Client: My target is the archaeal ribonuclease P protein component 1: MITADNIVSHEFIGLHTEIIQSTNPQVVGLNGRIINETKSMFSINTEKGVKSIAKSTNSWKFSIGGKEIVIAGSKITKRPFDRIGGKA

My starting binder is a nanobody: EVQLLESGGGEVQPGGSLRLSCAASGFTFSDNYMSWYRQAPGKQREWVSTILDGGYTYYAESVKGRFTISRDNAKNTLYLQMSSLRAEDTAVYYCAKTLGVYFIGGNPDDLVEYWGQGTLVTVKP

Co-folded model of the target and the binder:
């Protein structure tokens, strides 16, 4: 379950996502499975190919086991890898 | 320091209207999601509505069509226009700075970063 307490450490690779709001209207509705993540970008496998999309300029809907959540992209600018150093 | 100060609560007759305001400070208001929650006496706090940083809005089914969330980014103020009020709308209403919202299967409170103090709305029978 994604929460305010764990969002910086949450793994997004493998999740299905859709852009529901963006500074670029042309990407609204873009959807697919996240196959890679960096600090600032998701790589998304869509019906029309793999797209690399900036996180922070979009609102992202995630579907997880029949659950739906919308998250501000500006709040997910760290990879799960970065959390290992903060947990010691 | 983040501050969220609600106002506009009061007593109203059924079918009446109220407009709630939330003055925000201590963060970049225009870059953040803002939400309203409410808590009726003896009940768990429940999500009411969320407005995203780009203006997109979401509503709980129980208030859809009767409540309108809005924001004025120049005044750092969140609003809730409530119409067609019913006795079941009686609650303390909370402004919240949120990073997202669960629609299905989550605890709505899980994505709240900061809560306001609340303002009481009473719908008289």
């Amino acid at each position: 379950m994604i929460t305010a307490d764990n969002i910086v450490s949450h793994e997004f690779i493998g999740l299905h996502t859709e852009i529901i709001q963006s500074t670029n209207p042309q990407v609204v509705g873009l959807n697919g499975r996240i196959i890679n993540e960096t600090k600032s970008m998701f790589s998304i496998n869509t019906e029309k190919g793999v797209k690399s999309i900036a996180k922070s300029t979009n609102s992202w809907k995630f579907s997880i086991g029949g659950k739906e959540i919308v998250i501000a992209g500006s709040k997910i600018t760290k990879r799960p890898f970065d959390r290992i150093g903060g947990k010691a | 320091e983040v501050q969220l100060l609600e106002s506009g609560g009061g007593e109203v007759q059924p079918g009446g209207s109220l407009r709630l305001s939330c003055a925000a400070s201590g963060f970049t208001f225009s870059d953040n999601y803002m939400s309203w929650y409410r808590q009726a006496p003896g009940k768990q706090r429940e999500w009411v509505s969320t407005i995203l940083d780009g203006g997109y809005t979401y509503y709980a089914e129980s208030v859809k069509g009767r409540f309108t969330i809005s924001r004025d980014n120049a005044k750092n103020t969140l609003y809730l226009q409530m119409s067609s009020l019913r006795a079941e709308d009686t609650a303390v209403y909370y402004c919240a700075k949120t990073l997202g919202v669960y629609f299905i299967g989550g605890n709505p409170d899980d994505l709240v970063e900061y809560w306001g103090q609340g303002t009481l709305v009473t719908v008289k029978p």

Where do they meet?

Consultant: The binder's CDR3 pairs backbone to backbone with a target strand at Glu68, Val70 and Ala72, and reaches the target's N-terminal residues and helical Lys75. CDR1 covers the same strand, while CDR2 gathers around target Gln21. Numbering is sequential along each chain and follows no antibody scheme. All structures and binding outcomes here are computed predictions, not measurements.

Client: Binder Leu52, in CDR2, rests against target Gln21 and Val70. What does L52K do?

Consultant: It is predicted to diminish binding sharply. The variant has no reliable docked position, so its contacts are unknown. A charged side chain is plausibly a poor neighbour for the target's nonpolar Val70. The starting design remains the parent, meaning the best design so far, on which each variant is built.

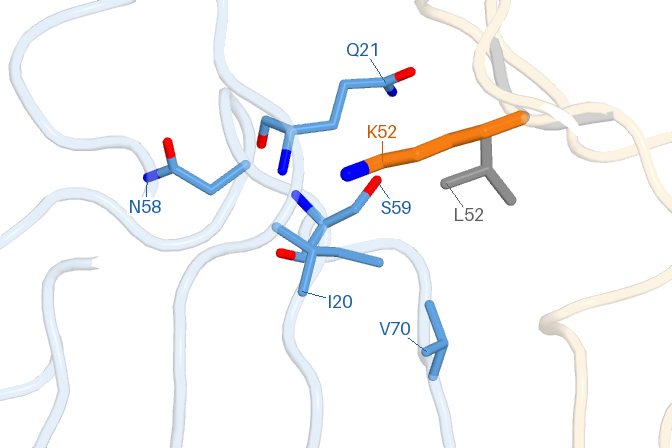
L52K laid onto the parent's pose, with the old side chain gray, the new one orange and target residues, including Gln21 and Val70, blue. Only one of the repeated predictions is pictured each time, with dashes for its possible hydrogen bonds; the discussion ignores those that don't recur across predictions.

Client: What about Y33F+F103L? Binder Tyr33 covers target Val70, Ile71 and Ala72, hydrogen bonding to Ser59 and the strand backbone. Binder Phe103 lies against target Glu68 and Val70, with a backbone bond to Glu68.

Consultant: The modelled interaction gets much stronger, and this becomes the parent. Phe33 gives up the hydrogen bonds but still covers the strand and touches target Ser59, while Leu103 keeps its predecessor's contacts. Perhaps burying the hydroxyl costs more than its bonds repay, but neither edit can be credited alone.

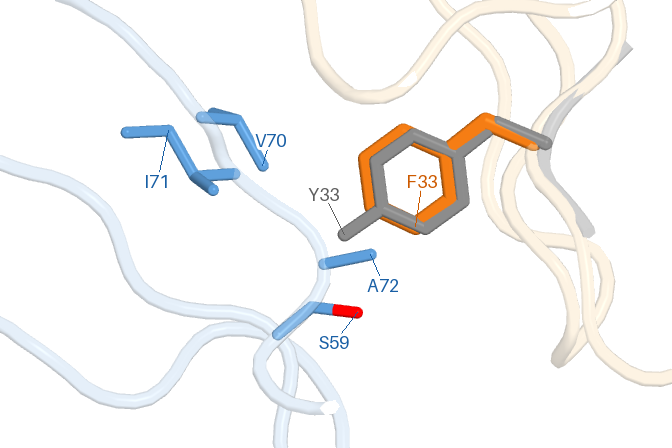
Y33F beside target Ser59, Val70, Ile71 and Ala72.

Client: Binder Asp53, in CDR2, hydrogen bonds to target Gln21. How does D53S fare?

Consultant: It is predicted to boost binding, so it joins the parent. Ser53 only grazes target Gln21 and Ser59, while binder Val101 gains packing against target Val70. Aspartate is costly to strip of water, so a small neutral residue may sit more easily here.

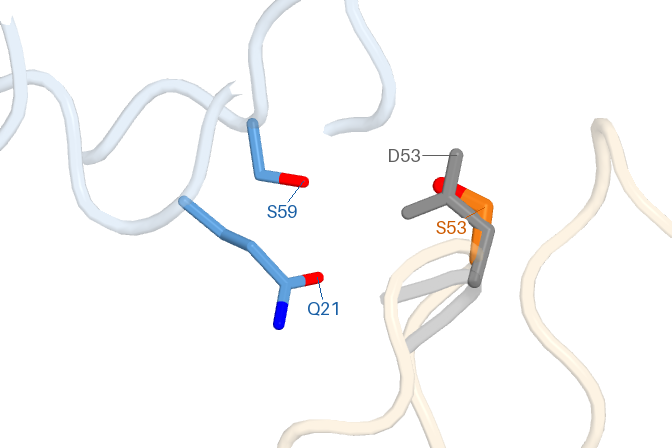
D53S with target Gln21 and Ser59.

Client: So binder Val101 now touches target Val70 as well as pairing with its backbone. What happens with V101Y?

Consultant: Predicted binding is far weaker. Tyr101 retains both interactions, and binder Leu99 and Leu103 even add contacts with target Ile71 and Lys61, respectively. The contacts do not explain the loss.

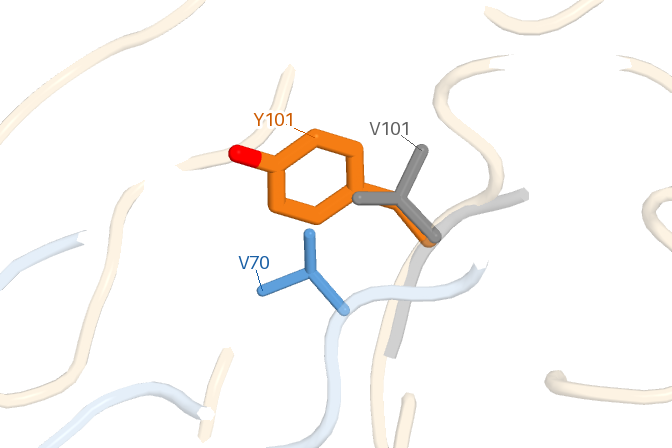
V101Y next to target Val70.

Client: In this parent, binder Leu52 leans on target Gln21. And L52N?

Consultant: It underperforms in silico by a wide margin. Asn52 hydrogen bonds to target Gln21 and Ser59, but binder Phe33 loses its contact with Ser59. The new polar bonds seem a poor trade for leucine's packing.

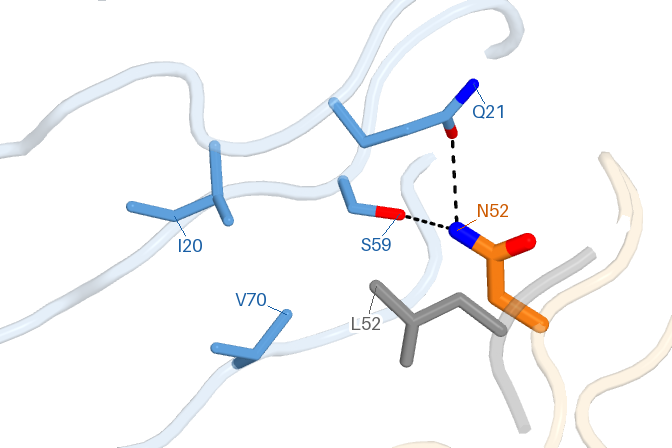
L52N among target Ile20, Gln21, Ser59 and Val70.

Client: Binder Phe33 spans target Ser59, Val70, Ile71 and Ala72. What comes of F33L?

Consultant: The modelled interaction gets much weaker. Leu33 reaches only target Ala72, and binder Val101 stops packing against target Val70. Being hydrophobic is apparently not enough, and this patch probably needs the breadth of a ring.

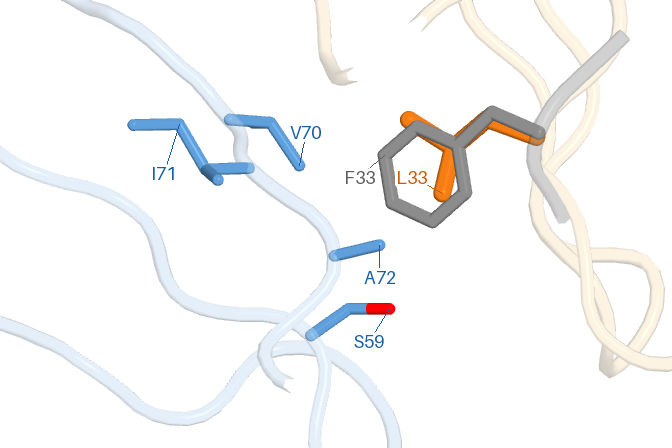
F33L facing target Ser59, Val70, Ile71 and Ala72.

Client: Consider L99Y+V101Y. Binder Leu99 nestles among target Ala4, Ile7 and Lys75 and pairs with the Ala72 backbone, while binder Val101 sits on target Val70.

Consultant: Together they are predicted to diminish binding greatly. Both keep their backbone bonds, but Tyr99 trades target Ala4 and Ile7 for Val8 and Ile71, and binder Tyr102 loses its bond to target Ile2. The rings may unsettle the loop, though V101Y is already very costly alone.

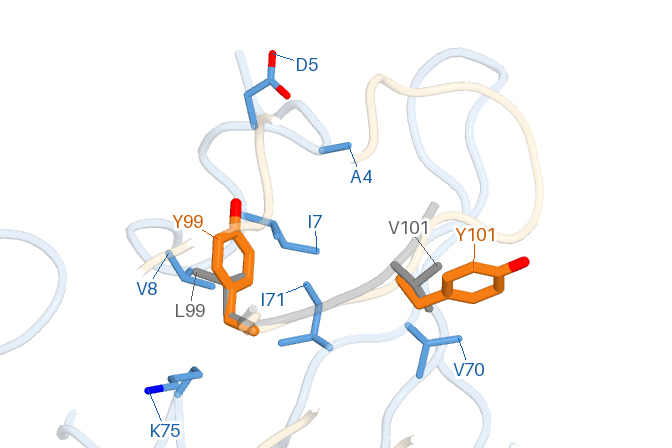
L99Y+V101Y with target residues including Ala4, Ile7, Val8, Val70 and Lys75.

Client: Binder Gly100 just brushes target Val70 and Ile71. How about G100M?

Consultant: Predicted binding is much weaker, and no dependable model of the complex emerges. Lying between two residues that pair with the target strand, this position may lack room for methionine or need glycine's backbone freedom.

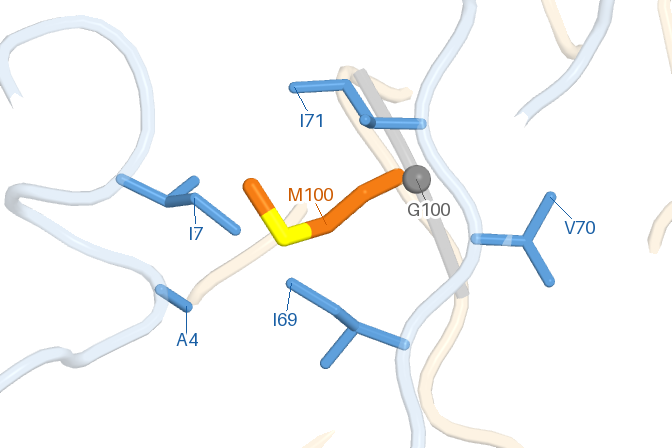
G100M near target Ala4, Ile7, Ile69, Val70 and Ile71.

Client: Back at binder Leu52, against target Gln21, what does L52H give?

Consultant: It underperforms heavily in silico. His52 keeps that contact and hydrogen bonds to target Ser59, which binder Phe33 again stops touching. As with asparagine, a polar group here may disturb the packing next door.

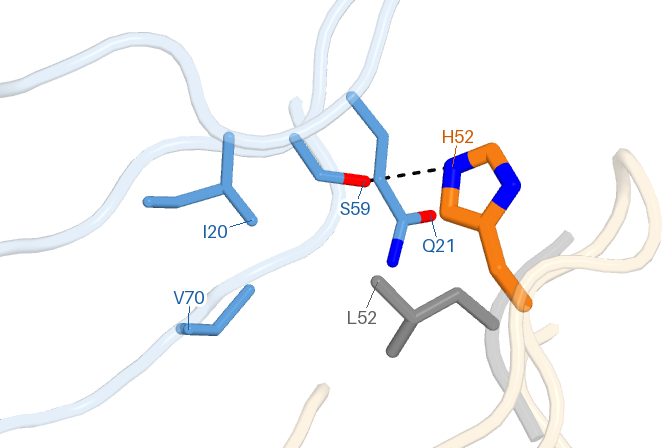
L52H beside target Ile20, Gln21, Ser59 and Val70.

Client: And L52F+D110P? Besides that leucine on target Gln21, it changes binder Asp110, which touches target Thr3 and bonds to the Ala4 backbone.

Consultant: The modelled interaction gets far weaker. Phe52 spreads across target Ile20, Gln21 and Val70, but Pro110 makes no lasting contact, and binder Leu99 and Ile104 lose their strand bonds. Proline, rigid and lacking an amide hydrogen, may distort CDR3, although the two effects cannot be separated.

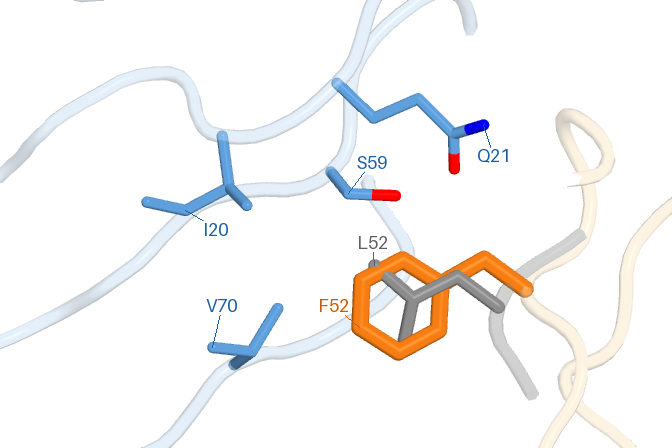
L52F with target Ile20, Gln21, Ser59 and Val70.

Client: Binder Tyr102 bonds to the backbone of target Ile2 and rests on Ile69, and binder Leu103 lies over target Glu68 and Val70. What of Y102F+L103S?

Consultant: That pair is predicted to diminish binding steeply. Phe102 still meets target Ile69 but lacks the Ile2 bond. Ser103 keeps its backbone pairing and swaps its packing for a hydrogen bond to target Glu68. The missing tyrosine hydroxyl, the lost nonpolar cover or both could be responsible.

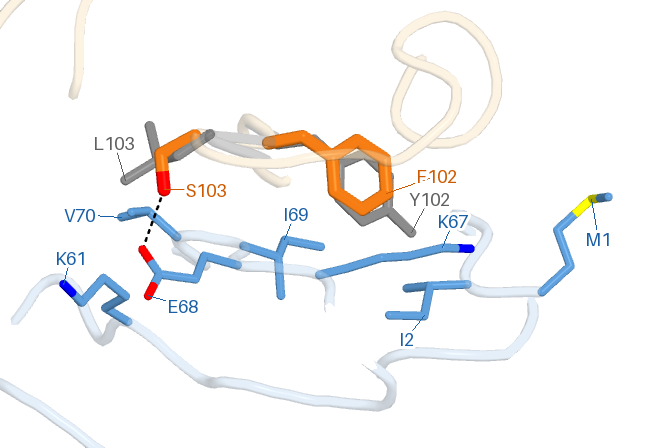
Y102F+L103S with target residues including Ile2, Glu68, Ile69 and Val70.

Client: What about L99G+V101Y, where the parent has Leu99 against target Ala4, Ile7 and Lys75, and Val101 against target Val70?

Consultant: In silico, it underperforms badly. Gly99 hardly reaches target Lys75, and Tyr101 leaves Val70 for target Ile7, Val8 and Ile71. Bonds to target Ile2 and Ala4 disappear too. The ring seems to move toward the space leucine vacates, pulling the loop out of place.

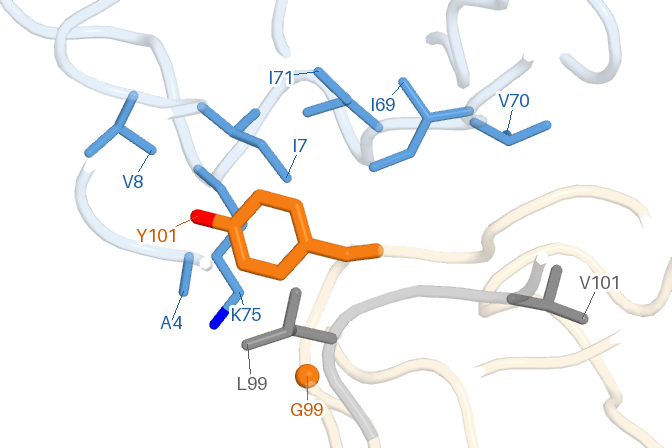
L99G+V101Y, with the parent laid onto the new pose, near target Ile7, Val8, Val70, Ile71 and Lys75.

Client: Binder Val101 and Ile104 each pair with and lean on a target residue, Val70 and Glu68 respectively. How does V101Y+I104L do?

Consultant: Predicted binding comes out far weaker. Leu104 preserves both interactions, whereas Tyr101 holds only its backbone bond. V101Y could account for the drop, so this says little about leucine at 104.

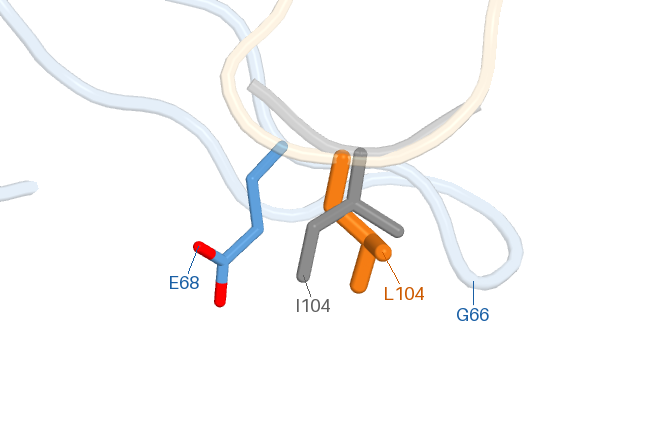
I104L beside target Gly66 and Glu68.

Client: Binder Gly54 bonds through its backbone to target Gln21, and binder Gly106 skims target Lys67. What does G54T+G106Y do?

Consultant: The modelled interaction gets weaker. Thr54 touches and hydrogen bonds to target Gln21, but Tyr106 finds no stable partner. Binder Ile104 loses its strand bond, and Phe33 and Val101 lose some packing. Replacing either glycine may strain its loop.

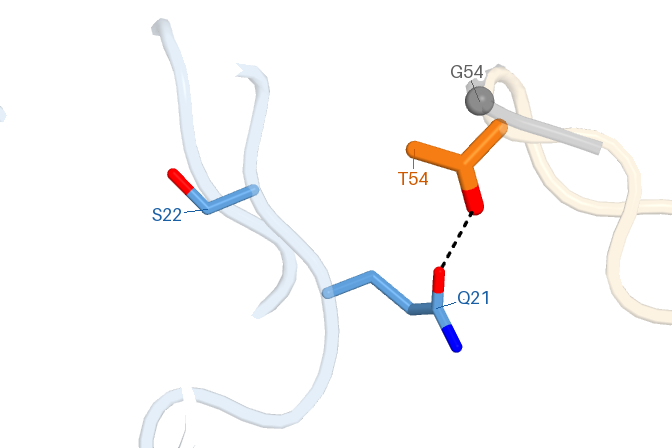
G54T next to target Gln21 and Ser22.

Client: In CDR1, binder Asn32 hydrogen bonds to target Lys75. And N32W?

Consultant: It is predicted to diminish binding. Trp32 lies against target Lys75 without that bond, and the lysine's salt bridge to binder Glu113 goes too. Lys75 is no longer near the like charge of binder Lys97, but that relief apparently does not repay losing its polar partners.

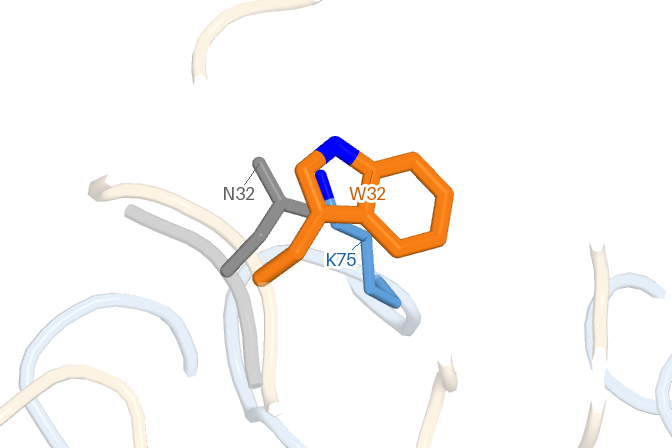
N32W beside target Lys75.

Client: Take G54L+V101F, with binder Gly54 bonded to target Gln21 and binder Val101 paired with target Val70. What is the result?

Consultant: This variant underperforms the parent in silico. Leu54 keeps the backbone bond and adds packing against target Gln21 and Thr23, while Phe101 retains valine's contacts. Nothing in those contacts accounts for the decline.

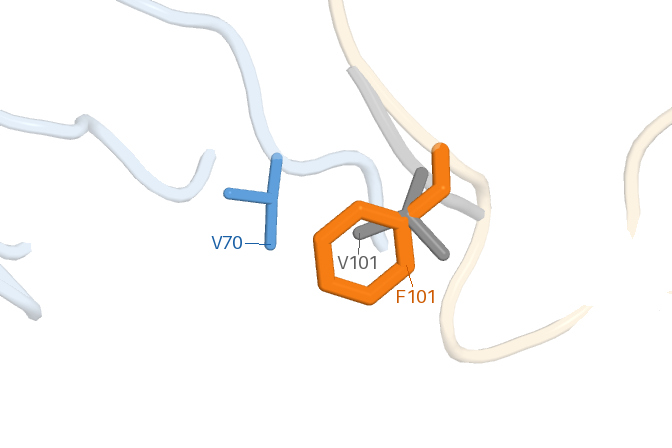
V101F, from G54L+V101F, with target Val70.

Client: What does V101F do alone, at that same contact with target Val70?

Consultant: Predicted binding is weaker, so the decline does not require G54L. Phe101 still pairs with and touches target Val70. Since tyrosine also fares poorly, I infer that compact, strand-favoring valine suits this backbone better than a ring does.

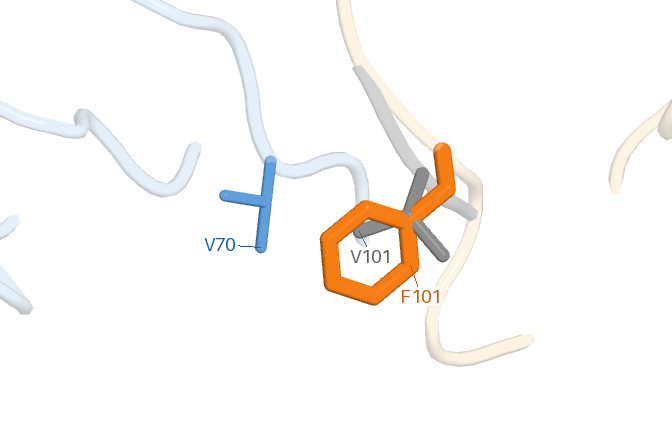
V101F alone, beside target Val70.

Client: And L99G+Y102F? Binder Leu99 contacts target Ala4, Ile7, Ala72 and Lys75, while binder Tyr102 bridges target Ile2 and Ile69.

Consultant: The modelled interaction gets a great deal weaker. Gly99 has no persistent contact, and the strand pairing slips by one residue: binder Gly100 now bonds to target Ala72, and binder Phe102 to target Val70. Both variants containing L99G rearrange, suggesting that leucine holds the loop in register, though neither isolates that edit.

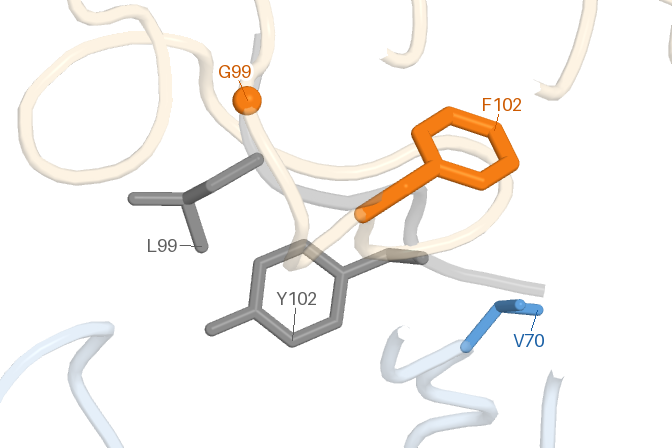
L99G+Y102F near target Val70, with the parent laid onto the new pose.

Client: Which design stands best overall?

Consultant: The one carrying Y33F+D53S+F103L, which far outperforms the start in silico, with moderate confidence in its predicted interface. Its sequence is: EVQLLESGGGEVQPGGSLRLSCAASGFTFSDNFMSWYRQAPGKQREWVSTILSGGYTYYAESVKGRFTISRDNAKNTLYLQMSSLRAEDTAVYYCAKTLGVYLIGGNPDDLVEYWGQGTLVTVKP

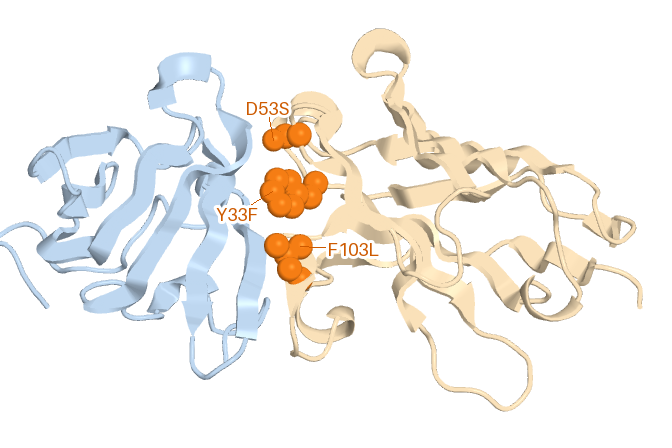
The whole final complex, with the target pale blue, the binder pale orange and side chains that differ from the start as orange spheres.

Client: What does this target want from a binder?

Consultant: The predictions favor a CDR3 whose backbone pairs with target Glu68, Val70 and Ala72. On the binder, that goes with Leu99 tucked against target Ala4 and Ile7, glycine at 100, compact valine at 101 and aliphatic side chains at 103 and 104. Binder Tyr102 and Asp110 tie in the target's N-terminus. Within this loop, only the preferences at 100 and 101 rest on single edits.

Elsewhere on the binder, they favor phenylalanine at 33 over the strand, leucine at 52 and small, neutral serine at 53 near target Gln21, and Asn32 and Glu113 as polar partners for target Lys75. They argue against polar or charged residues at 52, a smaller side chain at 33, rings at 101, bulk at 32 or 100, and probably stripping the side chain from 99. Extra contacts often accompany weaker predicted binding here, so the models favor preserving the strand pairing and its close packing over reaching for more.